Design review of a nanobody against an AbiEii/AbiGii family toxin

The target is a bacterial nucleotidyl transferase of the AbiEii/AbiGii toxin family: MQSQKEVSFFKLIRELNRAKVRYLIIGRRAVILYGGPVLTVDIDLWIHPEDKRRVLSLLLDRLGLEISHPPDTKKPIISGFSGSRKFDLFFQRSVKNIENEKIEFEDCYKNSILKEDPREDISFRIPSIDDLIRLKKIRKPNVKDEQDIAYLLKAKRLFGKPKTR

The starting binder is a 122-residue nanobody: QVQLQESGGGSVQAGGSLTLSCAASGYDFSDFIMGWFRQAPGKENEGVAAISTKGRSTTYADSVKGRFTISRDNAKDTVYLRMNSLKPEDTAIYYCASGDFFTLLPGYFQYWGQGTQVTVSS

Structure prediction before any mutation:
């Protein structure tokens, strides 16, 4: 068994971009990318279900990540690990939040933005602020979720970005 | 198992110089943002300097700007902090750290070394 190396967030996203995977960075890492003053070590990705096998194979074969299931698994939510770093991968076509809103990957992806970091020559695809707030309600919000939502509402006013469509 | 090991600390008189090194292993060093942080007894951990993955961008705390220089050698998996014109208030344990974000905020860094003591006497 070969030794495992910690895979950087940048390398992961570069490989997804190079392979033209349809993904959205979600969770607190997306809040950080909007400038939020929050902490996380986890990486949460929502990936188009039709890209699932290709992504799991890429993570296993090119990046050497441990994944909890083989690439042909039918499970819609898979954990992956790179040393001590955990990746949560969501392959559901849609999710429902506690307000009974159905949130479709295709709609979030269409409304998503491409956040660029020229210092690292990389771009990150993240949901719109509105969609990220709706995704934060997949479970009952705890104190941290409420803080994240409050920050996102403030960031929406500061950036003034119009909704696409 | 990411490991970061600082070295080069010690005691100097005010006005002196030191260079700290931090050797990294267990990961692809060139893909991480690196930072130097310091903590004096009873004080908060404070960001000193940070450097982007390729070394193209650096940032410094106002208190060290013009005196300290962060650099990295990705071929040797090592980040450096050259400290000139040292003052007694620079006395602290210095830590290197790796993260995914270009910032001086310590909470954004995931991997940390064990620290090296720098003592500046007047």
């Amino acid at each position: 068994m070969q030794s495992q190396k910690e895979v950087s967030f940048f390398k992961l996203i570069r490989e997804l971009n190079r392979a033209k995977v349809r993904y959205l960075i979600i969770g607190r890492r997306a809040v950080i990318l909007y400038g939020g003053p929050v902490l996380t070590v986890d990486i949460d990705l929502w990936i188009h279900p039709e890209d699932k096998r290709r992504v799991l194979s890429l993570l296993l074969d090119r990046l050497g990540l441990e994944i909890s299931h083989p690439p042909d698994t039918k499970k819609p939510i898979i954990s992956g690990f790179s040393g001590s770093r955990k990746f949560d991968l969501f392959f559901q076509r849609s999710v429902k939040n506690i307000e009974n809103e159905k949130i479709e990957f295709e709609d979030c992806y269409k409304n998503s933005i491409l956040k660029e970091d020229p210092r690292e020559d990389i771009s990150f695809r993240i949901p719109s602020i509105d969609d990220l707030i709706r995704l934060k309600k997949i479970r009952k919000p705890n104190v941290k979720d409420e803080q994240d939502i409050a920050y996102l509402l403030k960031a929406k006013r500061l950036f003034g970005k119009p909704k696409t469509r | 198992q990411v490991q970061l090991q600082e070295s080069g600390g010690g005691s100097v008189q005010a006005g002196g110089s030191l260079t700290l090194s931090c050797a990294a292993s267990g990961y692809d060093f060139s893909d991480f943002i690196m930072g130097w942080f310091r903590q004096a007894p009873g004080k908060e951990n404070e960001g000193v300097a940070a450097i982007s993955t390729k070394g193209r961008s650096t940032t410094y705390a106002d208190s060290v700007k013009g005196r300290f220089t962060i650099s990295r050698d990705n071929a040797k998996d090592t980040v450096y902090l050259r400290m000139n014109s040292l003052k007694p208030e620079d006395t602290a344990i210095y830590y290197c750290a790796s993260g995914d974000f270009f910032t001086l905020l310590p909470g954004y860094f995931q991997y940390w070394g064990q620290g090296t003591q720098v003592t500046v006497s007047s």

The site spans the target's N-terminal stretch from Q4 to K11, the helical residues R29, I32 and L33, the loop from G36 to V41, and S84, R85, R119 and E120. At the start, the nanobody's CDR1 meets target S8 and F10, CDR2 lies by R119 and E120, and CDR3 reaches R29, R85 and the nonpolar surface around I32. Numbering is sequential along each chain and follows no antibody scheme.

All structures and effects on binding here are computed predictions, with nothing measured. Each mutant is made from the template, the best design so far.

Mutant F32→Y + Q110→D is a poorer predicted binder than the starting design. In the template, binder F32 rests against target S8, while binder Q110 touches target V41 and hydrogen-bonds to R85. The mutant cannot be placed reliably on the target, so its contacts are unknown, and neither change can be blamed alone. Both are dropped.

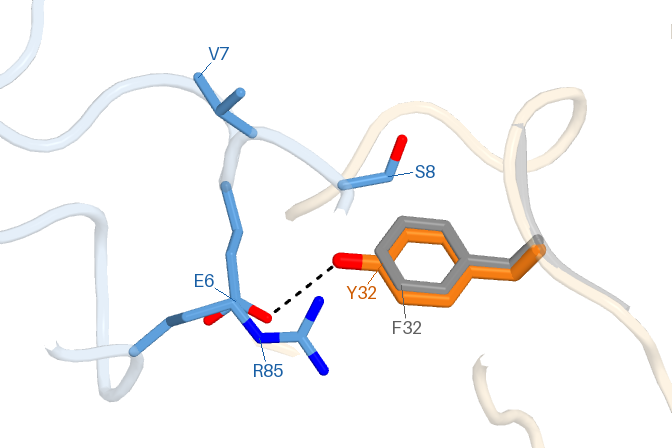
F32→Y beside target E6, V7, S8 and R85, with the old side chain in gray, the new one in orange and target residues in blue. In every panel, a dashed line is a polar contact in that particular model; only those that persist from model to model count as bonds in the text.

F102→E is expected to reduce affinity and is set aside. The original CDR3 ring lies against target R119. Glutamate could in principle pair with that arginine, but no dependable pose emerges. A broad aromatic face may suit R119 better than a flexible acid that is costly to remove from water.

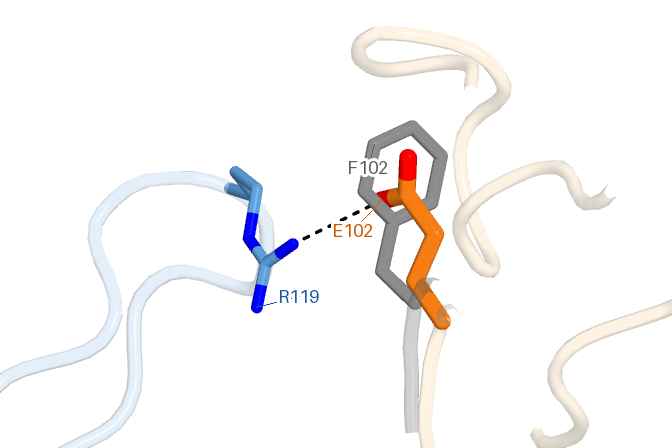
F102→E with target R119.

With D100→W, predicted affinity is lower, and the template stands. Binder D100 in CDR3 sits against target F9 and forms salt bridges with R29 and R85. The mutant's binding mode is uncertain, but tryptophan removes the charge that complements those arginines and adds considerable bulk, either of which could account for the loss.

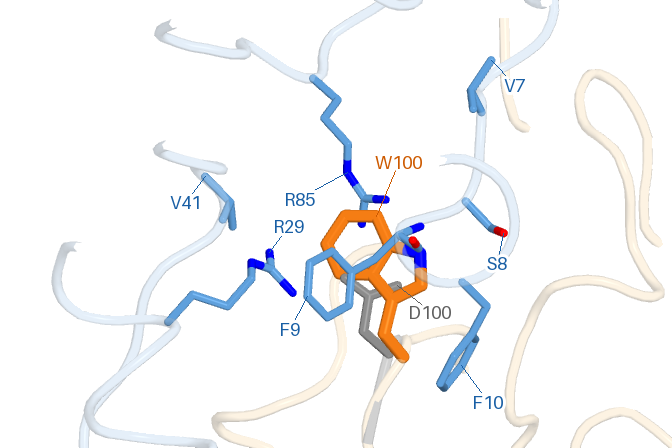
D100→W laid onto the template's pose, among target residues including F9, R29 and R85.

R56→S leaves predicted affinity about the same and is not adopted. In CDR2, the arginine forms a salt bridge with target D121, whereas serine only grazes target R119. That bridge appears dispensable, as ion pairs often are when water can solvate the separated charges.

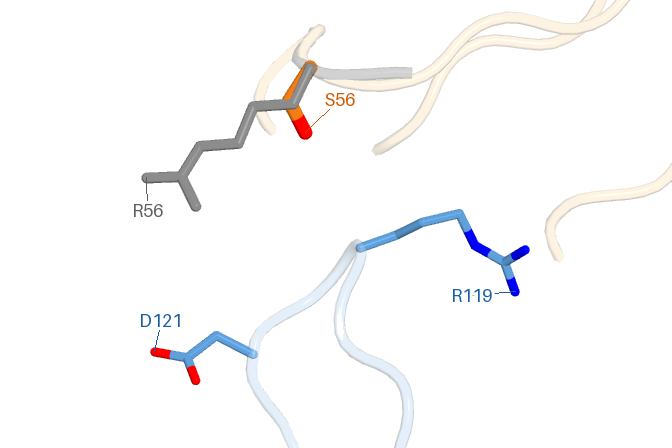
R56→S with target R119 and D121.

S52→G makes no appreciable difference to the modelled interaction, so serine stays. This CDR2 position scarcely reaches target E120 with either residue, which suggests that the serine side chain gives the interface little.

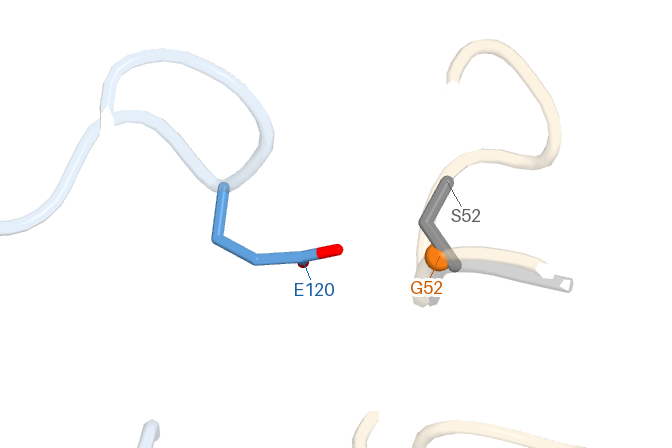
S52→G next to target E120.

Mutant G26→A is predicted to bind about as well as the template, which is retained. The CDR1 glycine brushes target K5 and E6, and alanine does the same while also skimming Q4. A methyl group seems to be tolerated without finding a useful contact.

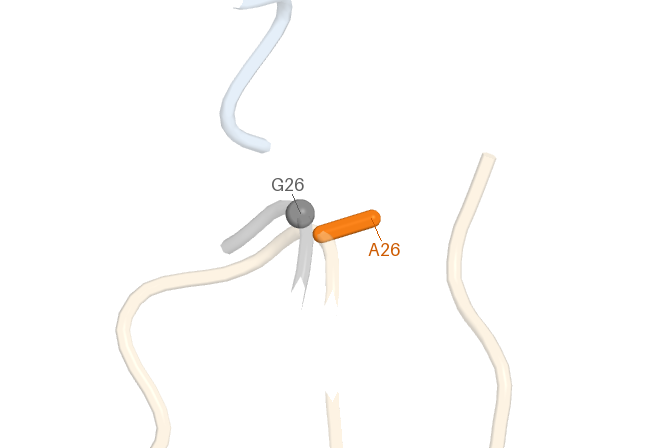
G26→A, with no target residue near enough to be drawn.

For F101→Q, expected affinity is essentially unchanged. The CDR3 phenylalanine covers target I32 and L33. Glutamine instead leans on target R29 and hydrogen-bonds to the T40 backbone, while binder Q110 loses its contact with target V41. The new interactions plausibly offset the lost packing. The template keeps F101.

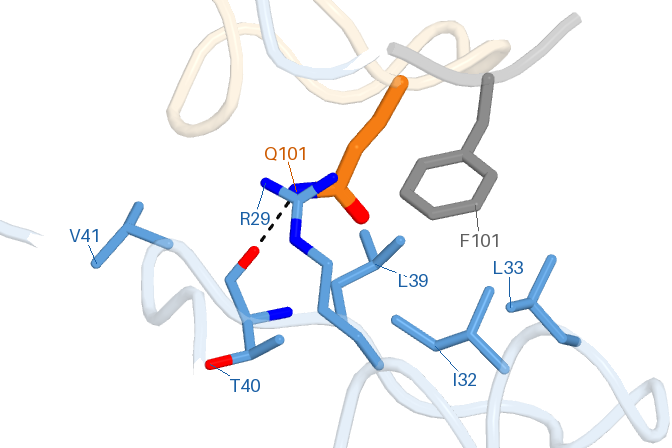
F101→Q among target residues including R29, I32, L33 and T40.

Y27→L is expected to enhance affinity, and this mutant becomes the template. Tyrosine and leucine alike make only glancing contact with target K5 and E6, so the contacts do not explain the gain. An effect on the shape of CDR1 is possible, but that is conjecture.

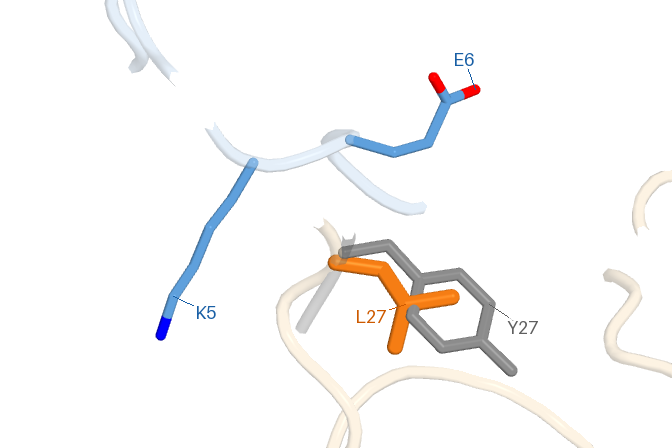
Y27→L near target K5 and E6.

With Y108→Q, the modelled interaction gets much stronger. In the template, this CDR3 tyrosine lies against target I32 and L39 and hydrogen-bonds to the V38 backbone. Glutamine keeps the I32 contact and the hydrogen bond but gives up L39. Elsewhere, binder L105 settles onto target P37, and binder D28 loses a salt bridge with target K11. A slimmer side chain that still bonds to the backbone may let CDR3 fit this target loop more closely. Q108 is carried forward with L27.

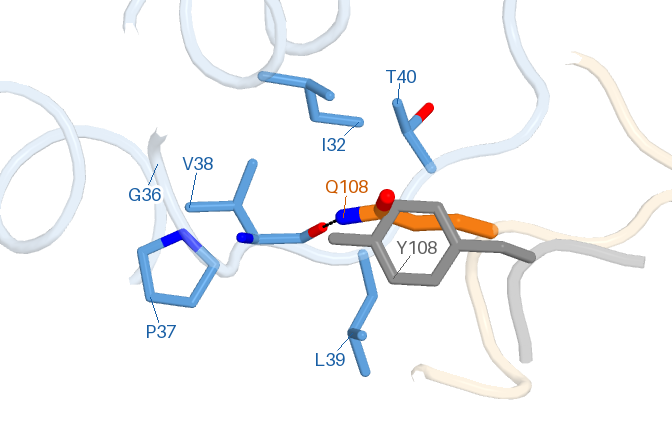
Y108→Q with target I32 and the loop from G36 to T40.

Mutant T53→R + G107→V is predicted to bind more weakly and is discarded. Binder T53 touches target F10 and E120 and hydrogen-bonds to the latter. Arginine keeps these partners and adds a salt bridge with E120. At binder position 107, valine presses on target L39, where glycine only skirted the loop. Binder D31 also gains contacts with target S8, and binder F101 with target F9, while binder V2 loses target E6. These mostly added contacts do not explain the decline, and the cost cannot be assigned to either change.

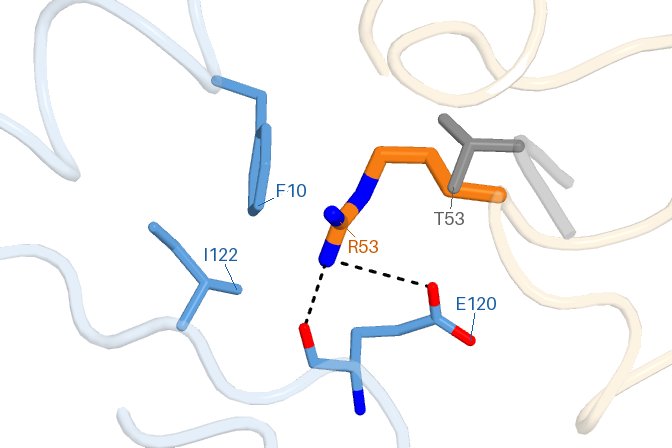
T53→R with target F10, E120 and I122.

F109→Y has little effect on predicted affinity, and the template is unaltered. This CDR3 phenylalanine hardly reaches target V41, and tyrosine makes no consistent target contact. The added hydroxyl apparently finds no partner across the interface.

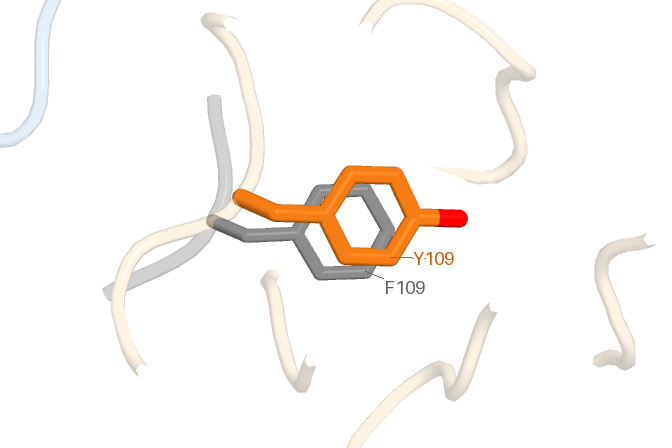
F109→Y, with no target residue within drawing range.

Q108→F gives a far poorer predicted binder, so glutamine remains. Phenylalanine contacts target I32 and L39, as tyrosine did, but its side chain cannot hydrogen-bond to the V38 backbone, and binder L105 comes off target P37. A new backbone hydrogen bond from binder D28 to target E6 and a salt bridge from binder D31 to target R14 do not compensate. Taken together, the residues tried here suggest that the position favors a hydrogen-bonding group without the bulk of a ring.

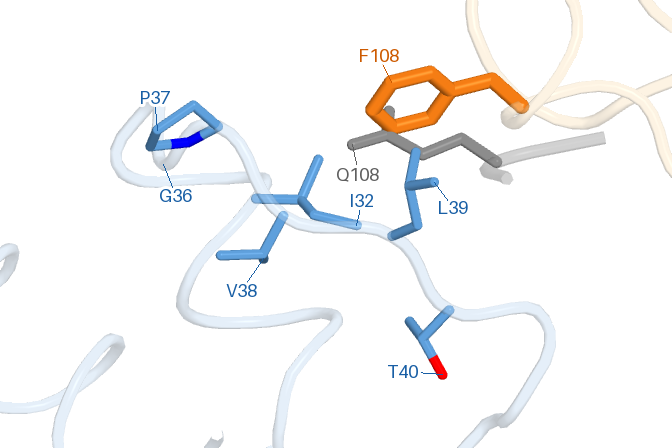
Q108→F beside target I32 and loop residues including P37, V38 and L39.

Predicted affinity is much lower for D100→V, which is also rejected. The template's aspartate contacts target F9 and pairs with R29 and R85, whereas the mutant has no trustworthy pose. Valine is close to aspartate in size, so alongside the tryptophan result this points to lost charge as the likely common cause.

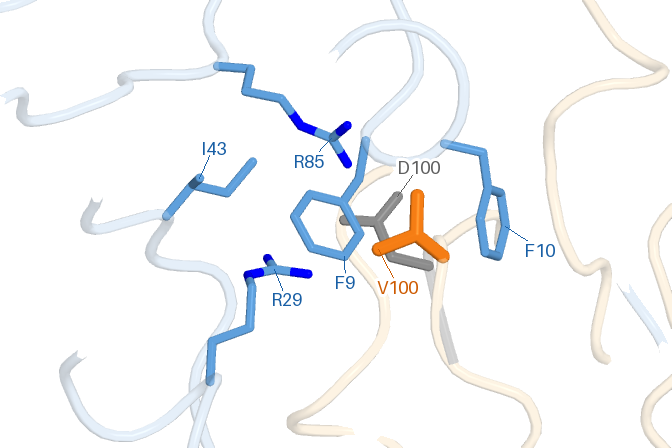
D100→V laid onto the template's pose, with target F9, F10, R29, I43 and R85.

Mutant D31→G + Y111→R is predicted to bind more tightly, and both changes enter the template. Binder D31 only brushes target S8, F10 and K11, while glycine hydrogen-bonds to S8 through its backbone. Binder Y111 rests on target E6 and hydrogen-bonds to E6 and S84; arginine keeps a bond to S84 and forms a salt bridge with E6. Binder D28 also gains a backbone-to-backbone hydrogen bond with target E6. Glycine may let CDR1 lie closer, and arginine complements the acidic E6, but their separate contributions are unknown.

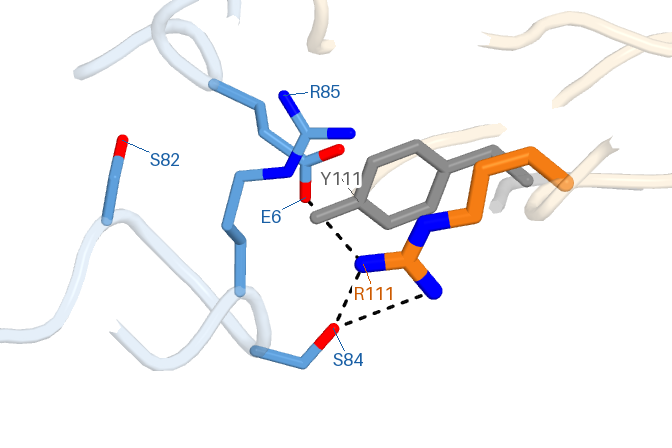
Y111→R with target E6, S82, S84 and R85.

With G26→T, the modelled interaction gets weaker, and glycine is kept. In this template, the backbone of binder G26 hydrogen-bonds to that of target E6. Threonine preserves the bond, so the contacts leave the loss unexplained. Alanine was tolerated on an earlier template, and a larger, branched side chain may be harder for this part of CDR1 to accommodate.

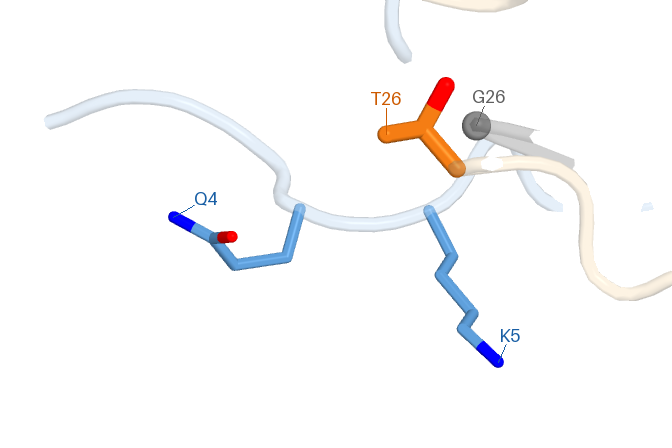
G26→T near target Q4 and K5.

The best design overall carries Y27→L + D31→G + Y108→Q + Y111→R. It is a far better predicted binder than the start, and its interface is modelled with confidence. Its sequence is: QVQLQESGGGSVQAGGSLTLSCAASGLDFSGFIMGWFRQAPGKENEGVAAISTKGRSTTYADSVKGRFTISRDNAKDTVYLRMNSLKPEDTAIYYCASGDFFTLLPGQFQRWGQGTQVTVSS

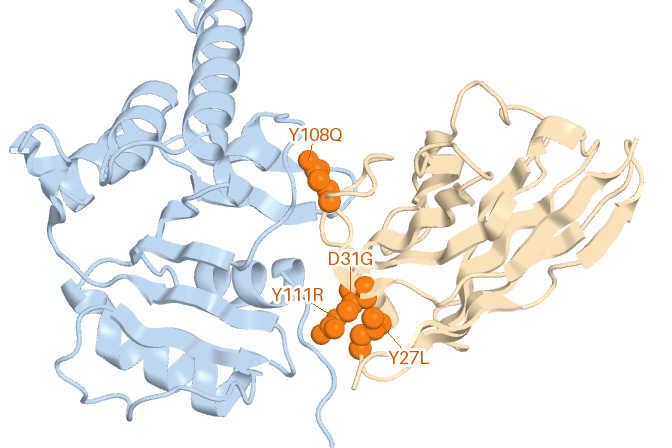
The final complex, with the target in pale blue, the binder in pale orange and the side chains that differ from the start as orange spheres.

Against this target, the predictions favor a CDR3 with aspartate at 100 to meet target R29 and R85, an aromatic ring at 102 against target R119, and glutamine at 108 to bond with the backbone of target G36 and V38. Binder L105 lies on target P37, and binder Q110 bonds to target R85. Position 101 accepts either phenylalanine or glutamine.

Along the target's N-terminal stretch, they favor leucine at binder position 27, a small residue at 26, and the pairing of G31 with R111. In that arrangement the CDR1 backbone bonds to target E6 and S8, and the arginine answers the charge of E6. Binder F32, I33 and T53 extend the interface over target S8, F10 and E120, though none is tested alone. The changes tried at binder positions 52, 56 and 109 matter little.

The predictions argue against nonpolar residues at binder position 100, glutamate at 102, aromatic rings at 108 and threonine at 26, as well as the combinations F32→Y + Q110→D and T53→R + G107→V.